The target was a SinR-like protein from Pseudomonadota.

Target sequence: MATTANYFMVFIKRNTSATLEDVKEKMNQALDWYRVQETLWIVYSTSDAEKLYARLSPLVKDEGSLFICKLDVNARQGWMGKDFWSWLRREDPKSQDKQ

Starting nanobody, numbered sequentially along the chain: QVQLQESGGGLVQAGGSLRLSCKASGIISSLYITTWYRQAPGKERELVALIAPEGGILTVDSVKGRFTISRDNVQNTVYLEMNNLKPEDTAVYYCNARRAGQVDGYWGQGTQVTVSS

The two are predicted to dock like this:
Amino acid sequence: MATTANYFMVFIKRNTSATLEDVKEKMNQALDWYRVQETLWIVYSTSDAEKLYARLSPLVKDEGSLFICKLDVNARQGWMGKDFWSWLRREDPKSQDKQ
Amino acid sequence: QVQLQESGGGLVQAGGSLRLSCKASGIISSLYITTWYRQAPGKERELVALIAPEGGILTVDSVKGRFTISRDNVQNTVYLEMNNLKPEDTAVYYCNARRAGQVDGYWGQGTQVTVSS
């Protein structure tokens, strides 16, 4: 049975009682992640958006925000640092952008 | 610091099996993603299989059902069990270890796999 991995954009504003390490513990259940900035993560996972939501929602229920959207990383364009592009390309061997 | 050593490569006839090992000299913690890549002559390095810190596994379509990745935390070793090998599987196989959320990681020196028809 085939397993498919996808990239997800995750906007997460955690409860004040939740720590960054609490978020990382949940993120580490995925294949990989990259923290773009304080509230914006890219997550590489075999889970769907509903499972990712269930995993993260305890960290936001009181006063936070959580939005998850599957990305089509092959339809991409942007101006980002070299680390972001290197991270993204390593997890998608069929989509090799030249710089 | 982590140093990685691949072993288990060799010459095998089509339909045969090999088990590659990637042994770490340091601690492969639950925070390291371990990935097998391969590179055939004249081709770019490609991902083959990945095992994430908490045990999530990805195997690319071209080797699904034939290759299995696994980890032994006691031996600090990640394995790639390759069955029903084909000539197109001929390549140098590399292991890579990297922490989640980071770009930089550690590479082994590679082990040659040659599948004769």

All structures and binding changes described here were computed by a model, not measured.

Following p.Leu58Tyr+p.Val103Asp, the binder was predicted to bind far less tightly than the starting design, which remained the baseline. Leu58 in CDR2 had rested against the target's Ala5, Leu31 and Tyr44, and Val103 in CDR3 against its Asp83 and Trp87. The variant could not be placed reliably. Crowding by tyrosine or repulsion between aspartates may have been responsible.

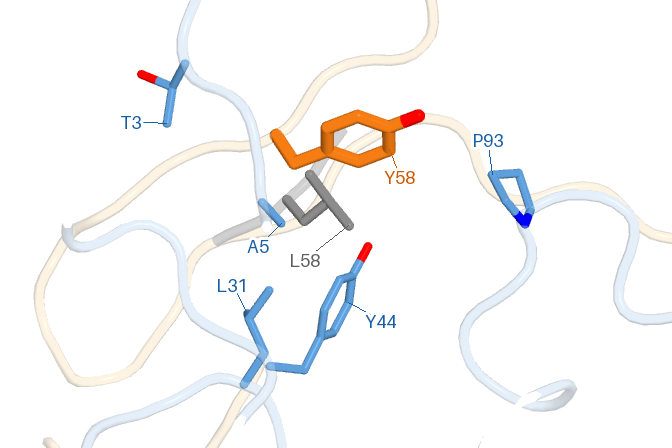
The p.Leu58Tyr site near target Ala5, Leu31 and Tyr44, with the old side chain gray, the new one orange and target residues blue. The close-ups each come from a single predicted structure, whose polar contacts are dashed; the discussion ignores those that don't recur across predictions.

The p.Leu50Asn+p.Arg98Tyr variant was expected to bind much worse and had no dependable docked structure. Leu50 in CDR2 had covered the target's Leu31, while Arg98 in CDR3 had formed salt bridges with its Asp32 and Glu91. A greasy contact and a positive charge were given up together, and either loss could have mattered.

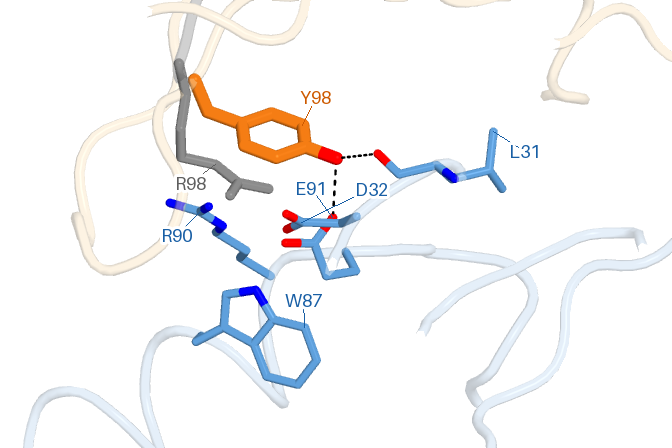
The p.Arg98Tyr site near target Asp32, Arg90 and Glu91.

Given p.Leu50Val+p.Leu58Trp, the model expected greatly diminished binding and settled on no clear orientation. Both leucines had contacted the target's Leu31. Their replacements were also hydrophobic, which suggested that shape mattered: valine has a shorter reach, and tryptophan needs much more room.

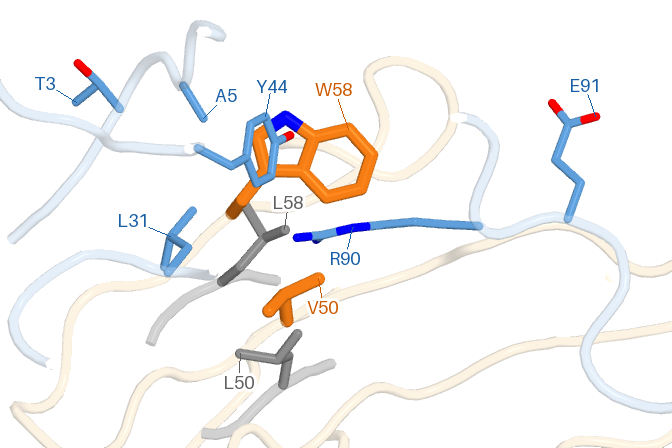
The p.Leu50Val+p.Leu58Trp sites near target Ala5, Leu31 and Tyr44.

The p.Glu54Arg+p.Val103Thr variant, set against the baseline, was a roughly equivalent binder in the prediction and was not kept. Arg54 in CDR2 preserved contact with the target's Asn28 and Gln29 and added a salt bridge to its Glu25. Thr103 lay against target Asp83, Ser86 and Trp87 but lacked valine's backbone hydrogen bond to Arg90. The effects may have cancelled, or both may have been small.

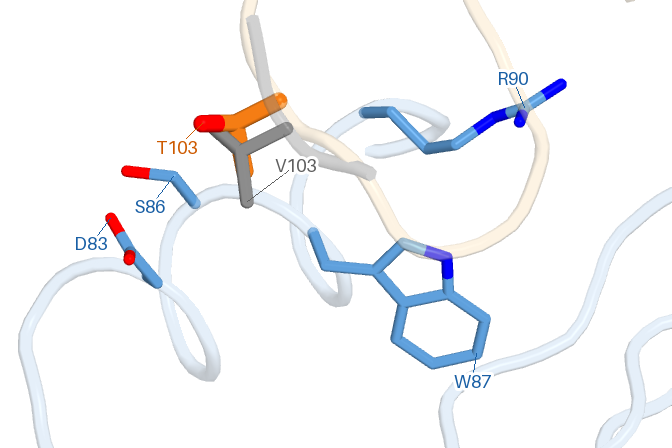
The p.Val103Thr site near target Asp83, Ser86, Trp87 and Arg90.

With p.Ala52Trp+p.Gly101Glu in place, the binder was predicted to fall far short of the baseline, with no trustworthy binding geometry. Ala52 in CDR2 had sat against the target's Leu31, and the backbone of Gly101 in CDR3 had hydrogen-bonded to its Asp32 and Trp33. Such close approaches probably left little space for large side chains, and glutamate would also bring negative charge toward Asp32.

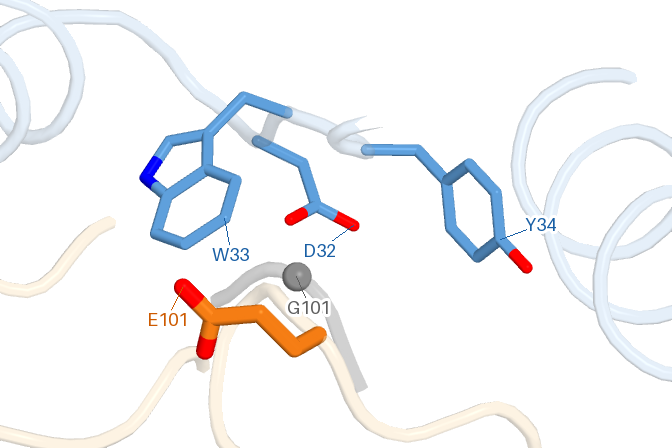
The p.Gly101Glu variant laid onto the earlier design's pose, near target Asp32, Trp33 and Tyr34.

Following p.Gly56Ala+p.Val103Ala, the binder was predicted to bind more tightly, and it became the baseline. Gly56 in CDR2 had grazed the target's Leu31, and alanine extended this light contact to Gln29 and Ala30. Ala103 still met target Asp83 but gave up Trp87 and the hydrogen bond to Arg90. The contacts did not readily explain the gain, and neither mutation was tested alone.

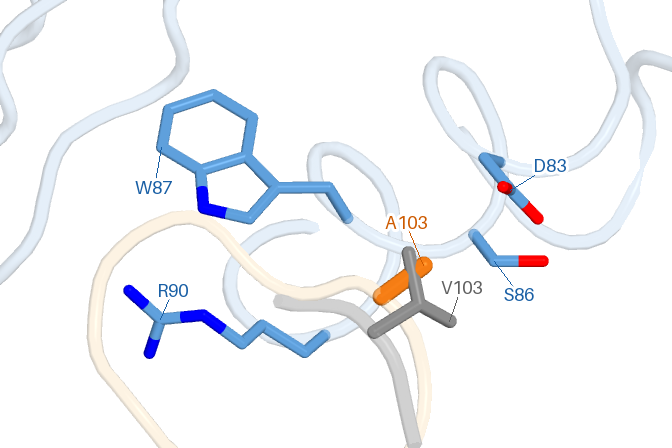
The p.Val103Ala site near target Asp83, Ser86, Trp87 and Arg90.

The p.Ile57Leu variant was expected to bind about as well, and the baseline stood. Either isomer at this CDR2 position only brushed the target's Leu31 and Thr46, so branching probably counted for little. The binder's Glu54 lost its contact with target Gln29 at no evident cost.

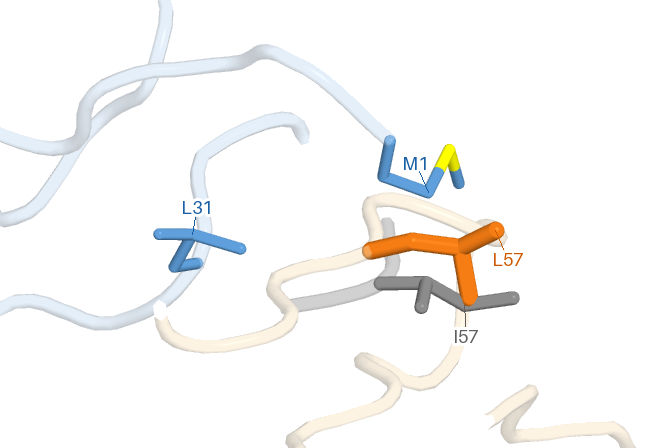
The p.Ile57Leu site near target Met1 and Leu31.

Given p.Ala52Tyr+p.Ala100Trp, the model expected sharply diminished binding and could not dock the variant convincingly. The binder's Ala52 had lain against target Leu31, and Ala100 in CDR3 against target Trp33. An aromatic ring in place of either methyl group may have held the surfaces apart.

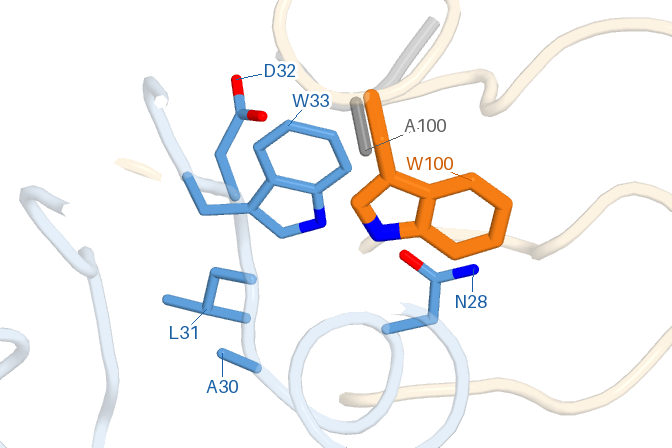
The p.Ala100Trp site near target Leu31, Asp32 and Trp33.

The p.Ile28Leu+p.Ala100Pro variant was a stronger predicted binder than the baseline and replaced it. Position 28 in CDR1 made no lasting target contact before or after. Pro100 kept alanine's contact with the target's Trp33, and the binder's Trp107 gained one with target Asp92. Proline sits well against aromatic rings and may have stiffened CDR3, although its contribution was not isolated.

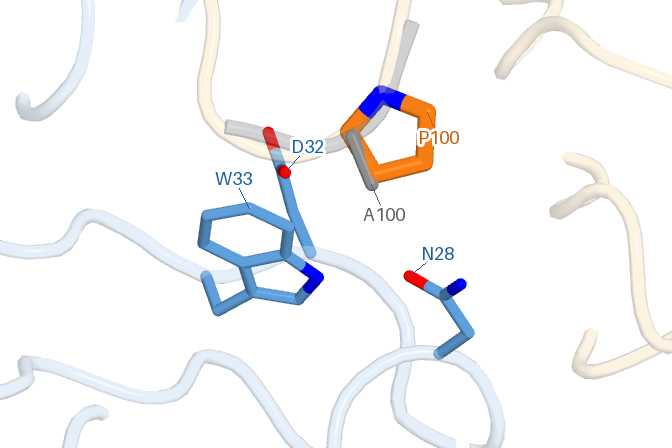
The p.Ala100Pro site near target Asn28, Asp32 and Trp33.

With p.Arg98Ile in place, the binder underperformed the baseline in the model and was discarded. Arg98 had paired with the target's Asp32, despite lying near the like-charged Arg90. Isoleucine merely skimmed Arg90, the binder shifted, and its Trp107 left target Asp92. The salt bridge was apparently worth more than relief from repulsion.

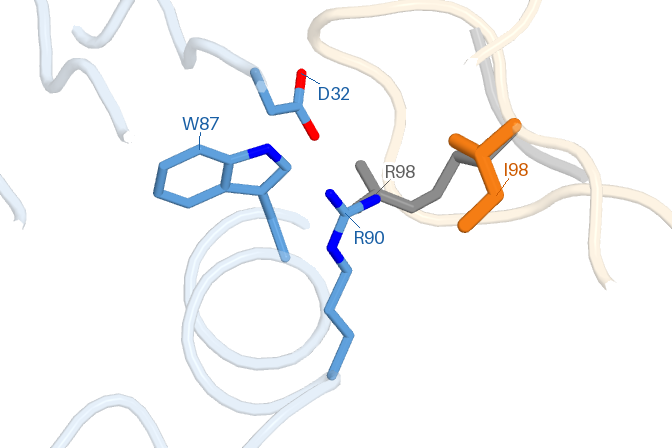
The p.Arg98Ile site near target Asp32, Trp87 and Arg90.

Following p.Asn96Lys+p.Gly105Leu, both in CDR3, the binder was predicted to bind less tightly and was set aside. Asn96 had been at the fringe of the target's Asp92, whereas lysine hydrogen-bonded to the backbone of its Arg90. Gly105 had made a backbone hydrogen bond to Asp92, which leucine exchanged for a glancing contact with target Ser86. Losing that bond may have outweighed the new one.

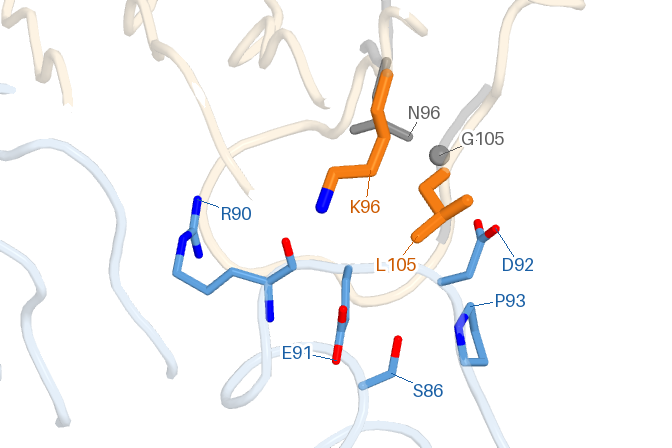
The p.Asn96Lys+p.Gly105Leu sites near target Ser86, Arg90 and Asp92.

The p.Glu54Ser+p.Leu58Asn variant was expected to bind about as well and was not carried forward. Ser54 touched the target's Asn28 and Gln29 more lightly than glutamate had. Asn58 stayed against target Ala5 and Leu31 and hydrogen-bonded to Tyr44, while the binder's Tyr37 gained contact with target Arg90. Position 58 thus seemed to accept a polar residue of about leucine's size.

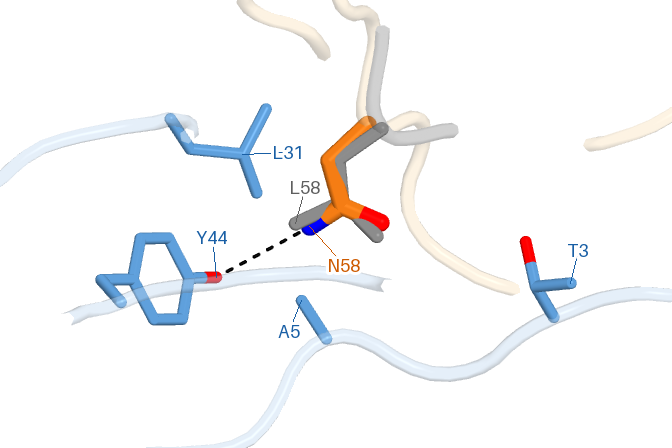
The p.Leu58Asn site near target Ala5, Leu31 and Tyr44.

Given p.Tyr106Ser, the model expected essentially unaltered binding, so the baseline was retained. This CDR3 tyrosine had only grazed the target's Asp92, and serine made no persistent contact. The binder's Ala103 gained target Ser86 and Trp87 as its Trp107 lost Asp92. The tyrosine ring appeared dispensable.

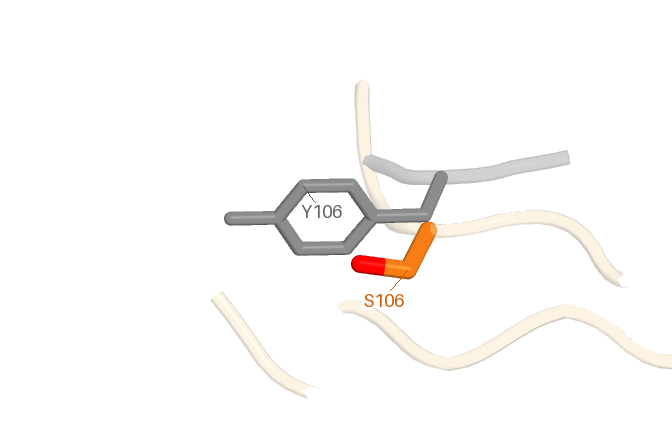
The p.Tyr106Ser site, with no target residue close enough to be drawn.

The p.Ala103Ile variant, set against the baseline, was a comparable binder in the prediction and was not adopted. Isoleucine reached beyond the target's Asp83 to Ser86 and Trp87. The binder's Tyr37 switched its hydrogen bond from target Arg90 to Glu91, and its Glu44 met target Pro93, but its Trp107 left Asp92. The extra bulk seemed to redistribute contacts without net benefit.

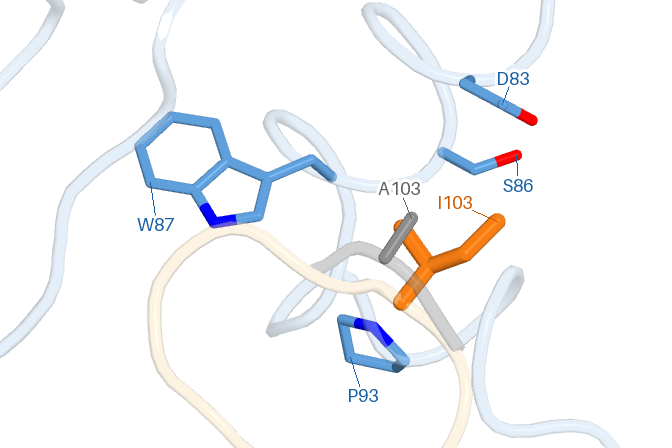
The p.Ala103Ile site near target Asp83, Ser86 and Trp87.

With p.Ala52Ile+p.Arg98Trp in place, the binder was predicted to trail the baseline by a wide margin, and its position on the target was uncertain. Isoleucine enlarged the small side chain facing target Leu31, while tryptophan removed the charge that had paired with target Asp32. Crowding and a lost salt bridge may both have contributed.

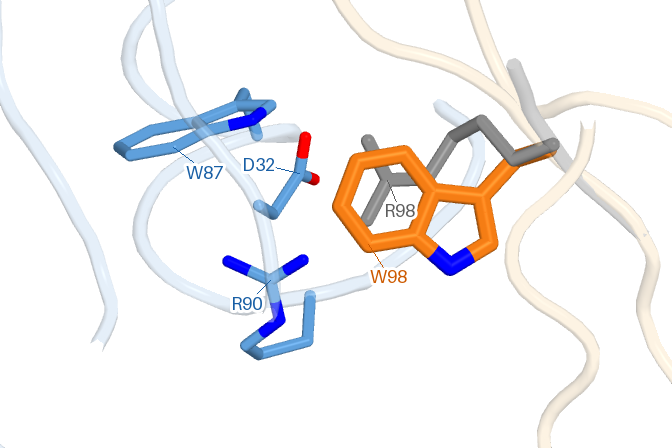
The p.Arg98Trp variant laid onto the earlier design's pose, near target Asp32, Trp87 and Arg90.

Following p.Arg98Asp, the binder was predicted to bind less tightly, and the baseline held. Aspartate turned the repulsion from the target's Arg90 into a salt bridge but forfeited the one with its Asp32. The binder's Ala103 traded target Asp83 for Trp87, and its Trp107 lost Asp92. As with isoleucine, the result suggested that Asp32 was the more valuable partner.

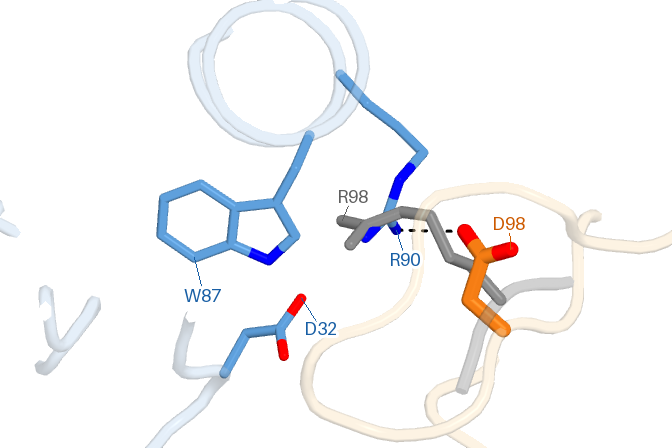
The p.Arg98Asp site near target Asp32, Trp87 and Arg90.

The p.Glu54Gly variant was expected to bind better and became the baseline. Glutamate had leaned on the target's Asn28 and Gln29, whereas glycine formed a backbone-to-backbone hydrogen bond with Asn28. The binder shifted: its Arg98 regained a salt bridge with target Glu91, its Tyr37 hydrogen-bonded to Glu91 instead of Arg90, and its Ala103 moved from target Asp83 to Ser86. Arginine and serine at position 54 had brought no gain in their paired trials, so glycine's flexibility and lack of a side chain probably allowed the closer backbone approach.

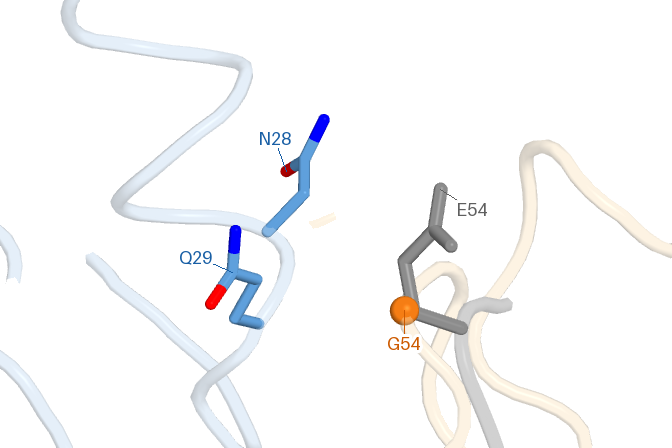
The p.Glu54Gly site near target Asn28 and Gln29.

The best design overall carried p.Ile28Leu+p.Glu54Gly+p.Gly56Ala+p.Ala100Pro+p.Val103Ala. It was predicted to bind far better than the starting nanobody, with a confidently modelled interface.

Final sequence: QVQLQESGGGLVQAGGSLRLSCKASGILSSLYITTWYRQAPGKERELVALIAPGGAILTVDSVKGRFTISRDNVQNTVYLEMNNLKPEDTAVYYCNARRPGQADGYWGQGTQVTVSS

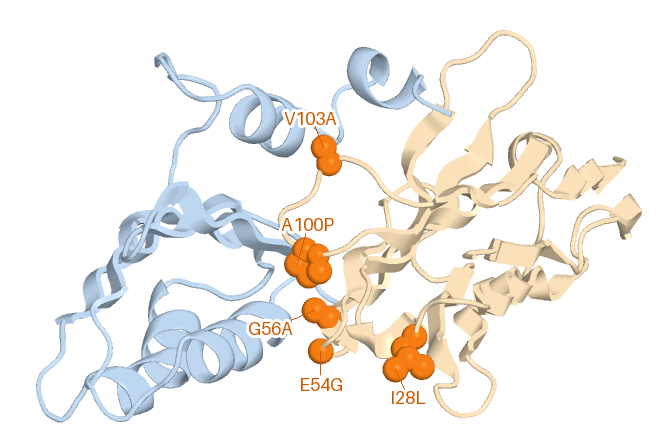
The whole final complex, with the target pale blue, the binder pale orange and side chains that differ from the start as orange spheres.

The predictions favored a binder fitted closely to the target's Leu31–Trp33 strand. On the binder, this meant small Ala52 and medium-sized Leu58 against Leu31, Ile33 against Asp32, compact Pro100 against Trp33, and Gly101 bonding to the strand through its backbone. Arg98 supplied the positive charge for target Asp32 and Glu91, and Gly54 let the backbone meet target Asn28. Alanine sufficed at binder position 103, while framework residues Tyr37, Glu44 and Arg45 engaged target Glu91, Pro93 and Gln96.

The clearest change to avoid was replacing the binder's Arg98. The predictions also disfavored bulk at binder position 52, aromatic rings at 58 and 100, aspartate at 103, and replacement of Leu50, Gly101 or Gly105, although these warnings came only from paired mutations.